Designing a minibinder against HpcH/HpaI aldolase

How do you cover a protein surface that is part hydrocarbon and part polar? On this face of HpcH/HpaI aldolase, prolines and aliphatic side chains lie among charged residues and exposed stretches of backbone. A binder displaces water from all of them, and its own groups have to make that exchange worthwhile.

Here is the target sequence: MSTSSSPELESTIDRCRPADATPVTLEAESLESTAPEYLRDLKRELTDEALVPARLSVDACFDEDCSLATQDEIDRVRGYVRAGSFLGVGSVTVRVDDVADPEKVRPALAACAERAEREGLALELEGPITIDA

And here is our starting minibinder, 93 residues long: GFVVVLVVTEQDISEEVIEITREVFERELPGLVLVAVRKAEANGFNSAVFIFEIRDPRLEVTPEKLERSLRVLKRALRKGGVYSYLQARVVNN

All the structures and outcomes we will discuss are computed rather than measured, so real binding may differ. We compare each mutant with the reference, meaning the best design so far, which at first is the starting sequence. Substitutions are always in the binder.

Mutant 1. We begin with N to D at position 43, in a loop, and the predicted effect is strongly negative. The binder's N43 hydrogen bonds to the backbone of target P23, whereas D43 finds no lasting partner. Aspartate has nearly the same shape but cannot donate a hydrogen bond, which is the likely problem. Contacts with target V52 and A54 are lost elsewhere, and we keep the reference.

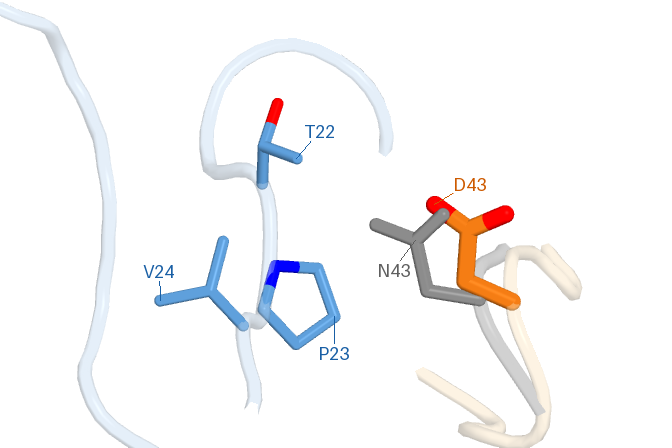
N to D at position 43 beside target T22, P23 and V24, with the old side chain in gray, the new one in orange and target residues in blue. Dashes in these pictures mark polar contacts in a single prediction; the text counts only contacts that most of the models share.

Mutant 2. With R to G at position 58, in another loop, computed binding stays about level. Neither residue makes steady contact with the target, so there seems to be little at stake. The reference is unchanged.

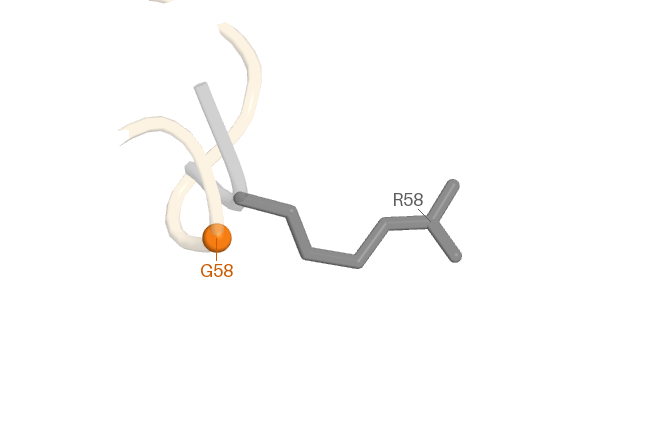
R to G at position 58, with no target residue near enough to show.

Mutant 3. Now we combine T to V at position 21 with S to N at position 47, and the modelled interface improves. Position 21, in the first helix, has no lasting target contact either way. On the third strand, S47 only grazes target P18 and P23, while N47 rests against P18 and hydrogen bonds to the backbone of P18 and A21. The longer reach of the amide is a plausible cause, though the substitutions are not tested separately. Both enter the new reference.

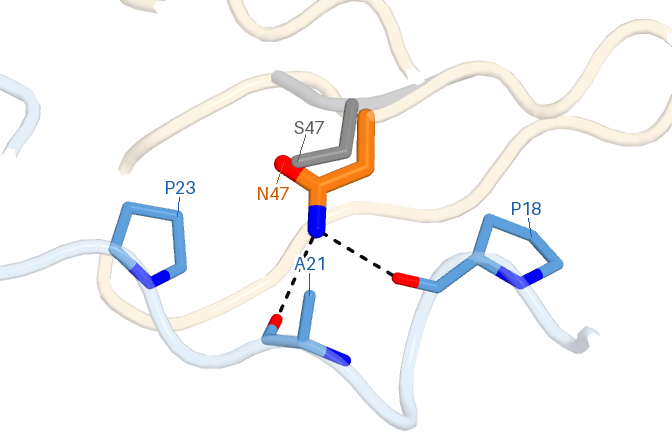
S to N at position 47, with target P18, A21 and P23.

Mutant 4. Take V to L at position 4, on the first strand: computed binding goes up. Both side chains lie against target C16, and the larger leucine may fill that space more snugly. Elsewhere, binder V8 reaches target V52, binder F45 meets target R55, and binder E10 hydrogen bonds to target S91, while some other contacts lapse. The benefit may therefore be partly indirect. We carry L4 forward.

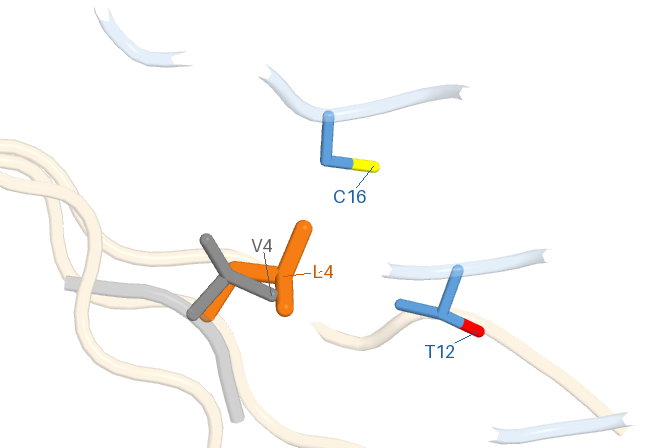
V to L at position 4, next to target T12 and C16.

Mutant 5. Here we pair D to E at position 12 with N to L at position 47. The modelled interface deteriorates sharply. Loop position 12 has no steady target partner before or after. L47 touches target P18, A21 and P23, but its hydrocarbon side chain cannot make the asparagine's hydrogen bonds. Covering that backbone without satisfying it is probably costly. Neither substitution is kept.

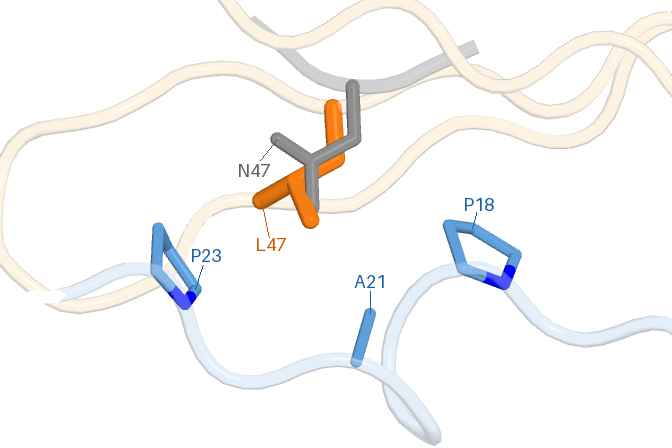
N to L at position 47, among target P18, A21 and P23.

Mutant 6. For F to V at position 45 together with R to K at position 78, the predicted effect is large and negative. On the third strand, the F45 ring spans target P23, A54 and R55, while valine reaches only P23. In the second helix, R78 forms a salt bridge with target E117; K78 instead bonds to that residue's backbone and touches target G120. Either loss could matter, and the reference stands.

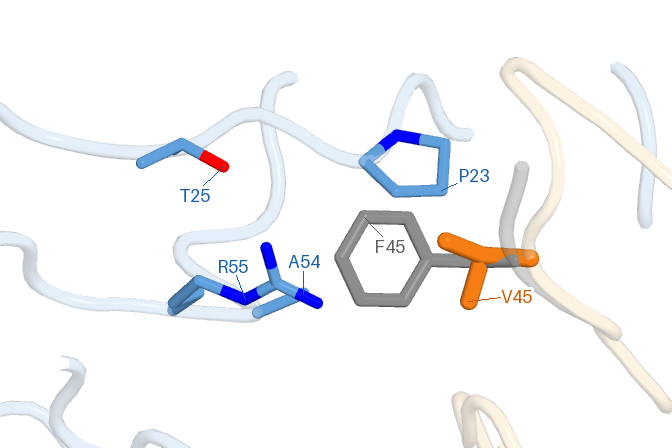
F to V at position 45, with target P23, T25, A54 and R55.

Mutant 7. This mutant carries V to F at position 8 and A to G at position 42, and computed binding goes down steeply. On the first strand, F8 keeps the valine's contacts with target P23 and V52 and adds A21. On the second, glycine lacks the methyl group that rests on target P23. Binder N47 also loses its hold on target P18. The big ring may crowd this region, or glycine may loosen the strand. We keep neither.

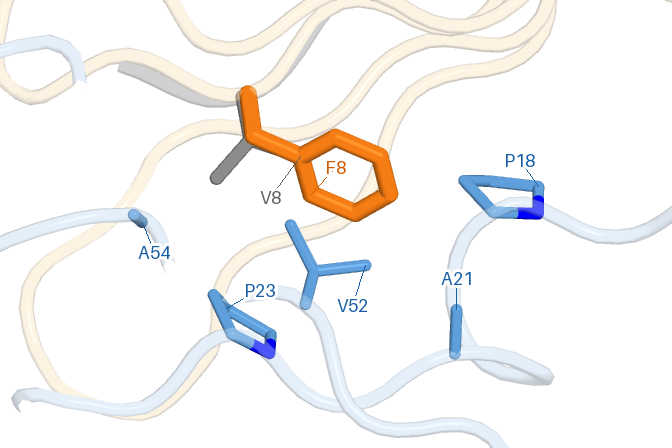
V to F at position 8, with target residues including A21, P23 and V52.

Mutant 8. With N to I at position 47 and V to I at position 91, the modelled interface deteriorates badly. Position 91, on the fourth strand, only skims the target helix in either form. I47 sits against target P18 and P23 without the backbone hydrogen bonds. The parallel with leucine suggests that position 47 needs its polar group, although both mutants carry a second substitution. The reference holds.

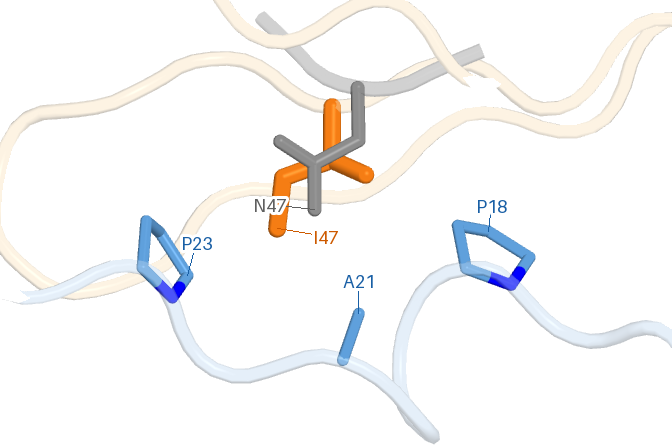
N to I at position 47, beside target P18, A21 and P23.

Mutant 9. Next come R to V at position 78 and Y to P at position 83. The predicted effect is positive. V78 gives up the salt bridge to target E117 and nestles against E117, G120, L121 and A122. In the nearby loop, P83 keeps the tyrosine's contacts with target G90 and A122 but drops those with E117 and L121. Binder K74 gains a hydrogen bond to the backbone of target G120. Perhaps the compact pair lets the helix settle closer; we cannot divide the credit. This becomes the reference.

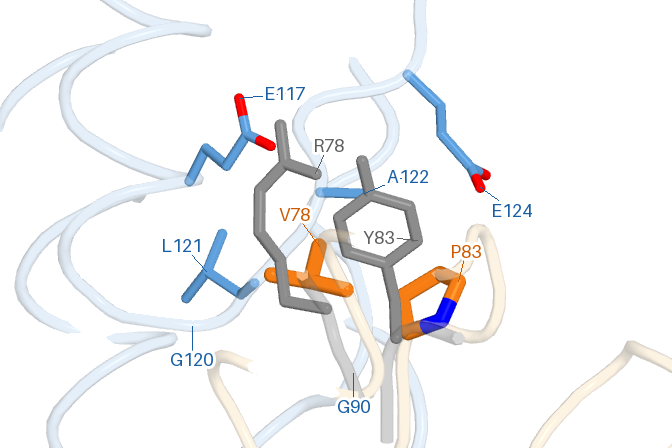
R to V at position 78 and Y to P at position 83, with target residues including G90, E117, G120, L121 and A122.

Mutant 10. When we make K to L at position 74 and N to H at position 93, computed binding goes down. From the second helix, K74 hydrogen bonds to the backbone of target G88, V89 and G120, as suits an ammonium group among loop carbonyls. Leucine merely touches G120. At the binder's terminus, N93 leans on target E8, while H93 only brushes E8 and R15. The lost lysine bonds seem the likelier cause, and we retain the reference.

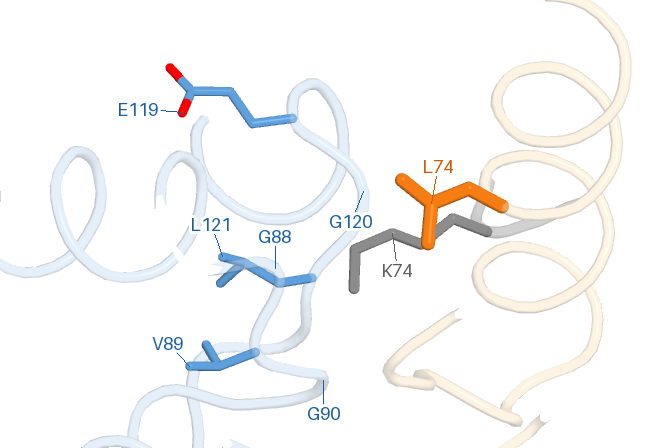
K to L at position 74, with target G88 to G90 and E119 to L121.

Mutant 11. R to K at position 55 leaves the modelled interface much as it was. This binder loop residue has no persistent target contact in either form, and its charge is preserved. We do not adopt it.

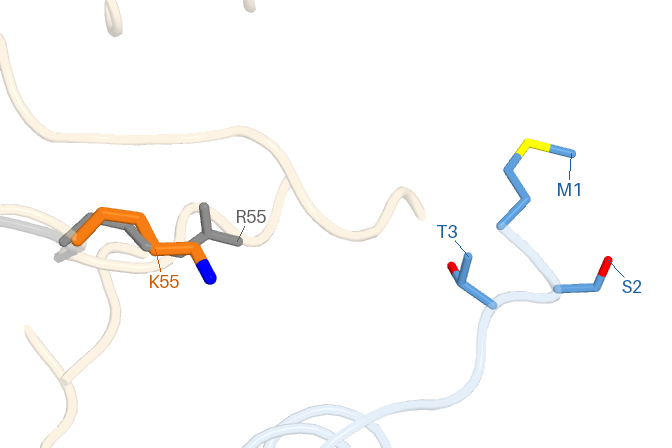
R to K at binder position 55, with target M1, S2 and T3.

Mutant 12. Consider A to I at position 42 with F to S at position 45: the predicted effect is heavily negative. I42 meets target D20 instead of P23, and S45 keeps only P23 of the ring's partners. The whole binder shifts, and its F2 leaves target E8, L9 and T12. Adding bulk at one position while removing it nearby may upset how the sheet is seated. Both substitutions are dropped.

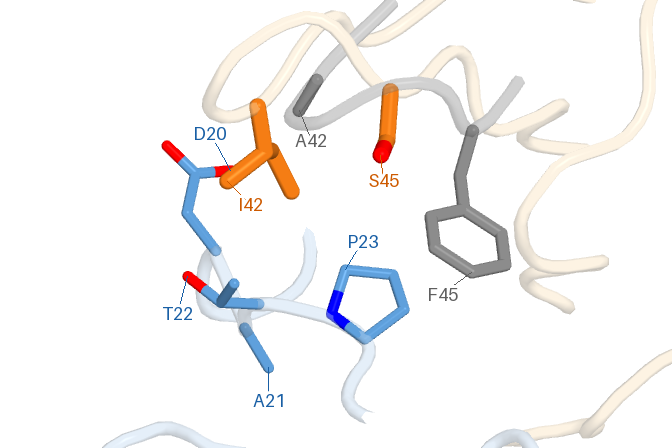
A to I at position 42 and F to S at position 45 near target D20 to P23, with the old binder overlaid on the new pose.

Mutant 13. E to R at position 10 plus N to Y at position 93 has a roughly neutral predicted effect. In its loop, binder E10 pairs with target R55 but sits near the like charge of target E124. Arginine reverses this, so attraction still comes with repulsion. Y93 adds hydrogen bonds to target E8 and T12, while binder F2 loses touch with T12. These trades may cancel, and the reference stays.

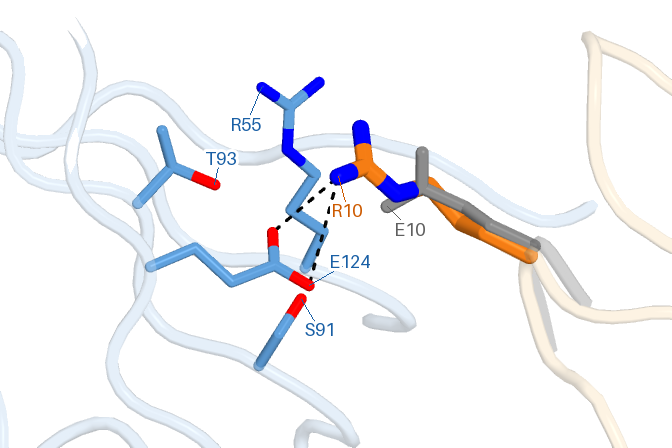
E to R at position 10, with target R55, S91, T93 and E124.

Mutant 14. After R to M at position 38 and R to K at position 55, computed binding hardly moves. On the second strand, methionine lies against target I13 and P18 just as arginine does, suggesting that the nonpolar stem provides the contact. Binder position 55 again has no steady partner. Neither substitution is carried forward.

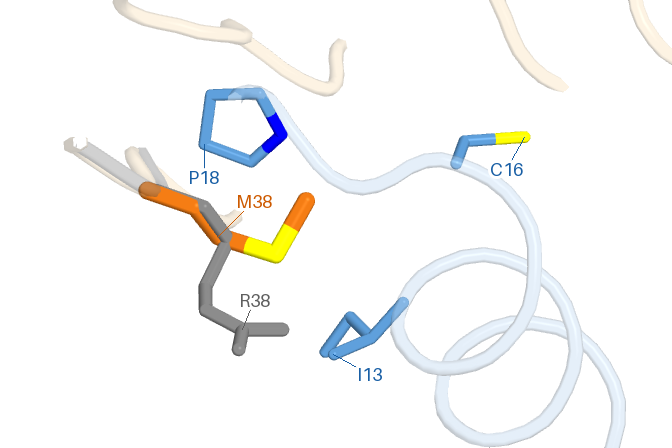
R to M at position 38, near target I13, C16 and P18.

Mutant 15. We turn to L to P at position 6 and F to L at position 45, and computed binding goes down a long way. L6 makes only glancing contact with the target, but proline removes a backbone NH and may distort the first strand; binder L4 and V8 both lose contacts. L45 reaches target P23 but not A54 or R55. That same shortfall appears with valine and serine, always alongside another substitution. We stay with the reference.

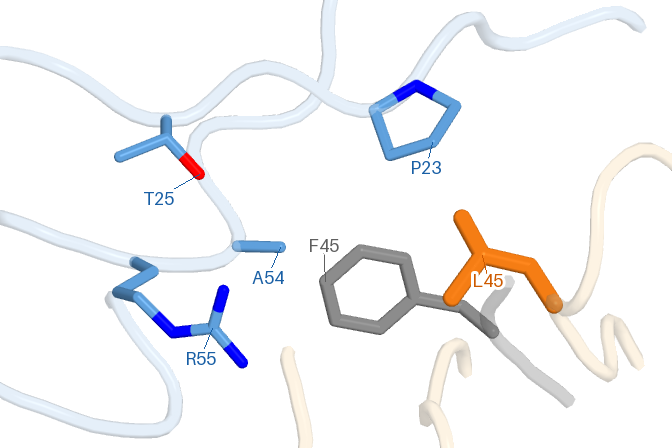
F to L at position 45, with target P23, T25, A54 and R55.

Mutant 16. With R to E at position 38 and R to K at position 75, the modelled interface is about as good as before. Despite its reversed charge, E38 still rests on target I13 and P18, which again points to the stem. In the second helix, K75 loses the arginine's hydrogen bond to the backbone of target R118, and binder K74 loses its bond to target G120, with no evident net cost. The reference is unchanged.

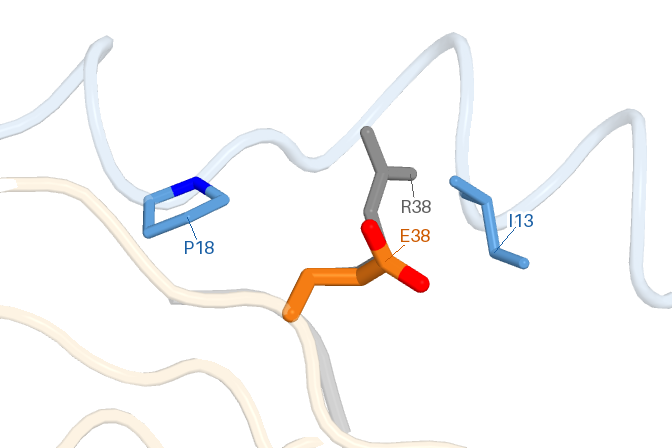
R to E at position 38, beside target I13 and P18.

Mutant 17. Combining F to Y at position 2 with R to M at position 38 makes little difference to computed binding. On the first strand, Y2 keeps the ring against target E8 and L9, trading contact with T12 for a hydrogen bond to the L9 backbone. M38 again covers target I13 and P18. It looks like an even exchange, and we keep the reference.

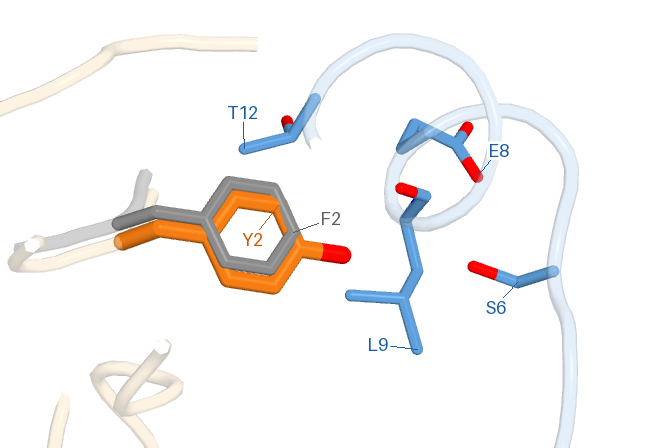
F to Y at position 2, with target S6, E8, L9 and T12.

Mutant 18. For S to A at position 84, the predicted effect is negligible. Both loop residues only graze target G88, V89 and G90, so the hydroxyl appears to add little. Serine stays.

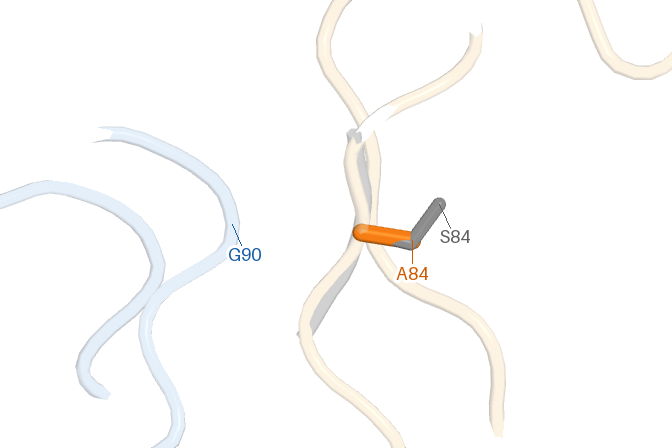
S to A at position 84, next to target G90.

The best design overall is therefore mutant 9, whose computed binding is far above that of the start and whose interface is predicted with confidence. It carries V to L at position 4, T to V at position 21, S to N at position 47, R to V at position 78 and Y to P at position 83.

Here is its sequence: GFVLVLVVTEQDISEEVIEIVREVFERELPGLVLVAVRKAEANGFNNAVFIFEIRDPRLEVTPEKLERSLRVLKRALVKGGVPSYLQARVVNN

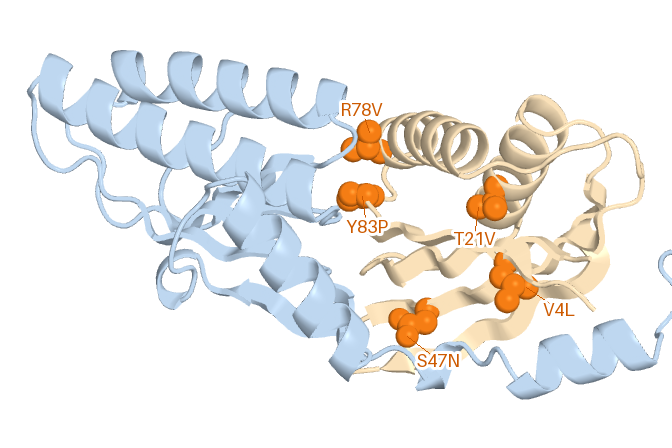
The final complex, with the target in pale blue, the binder in pale orange and side chains that differ from the start as orange spheres.

So what does this target want? The predictions favor a largely nonpolar sheet face, with hydrogen bond donors placed where the target exposes its backbone. The donors are binder N43 for target P23, binder N47 for target P18 and A21, and binder K74 for the target loops around G88 and G120. Of these, only N43 is tested alone.

For nonpolar contact, the predictions favor leucine at binder position 4 against target T12 and C16, and phenylalanine at 45 across target P23, A54 and R55. They also favor the compact binder pair V78 and P83 near target A122, and small side chains at 8 and 42 beside target P23. Binder position 2 accepts either aromatic ring tried, and charge appears negotiable at 10 and 38.

The things to avoid, on these predictions, are aspartate at binder position 43, hydrocarbon side chains at 47 or 74, a smaller residue at 45, and probably extra bulk at 8 or 42 or a proline within the first strand.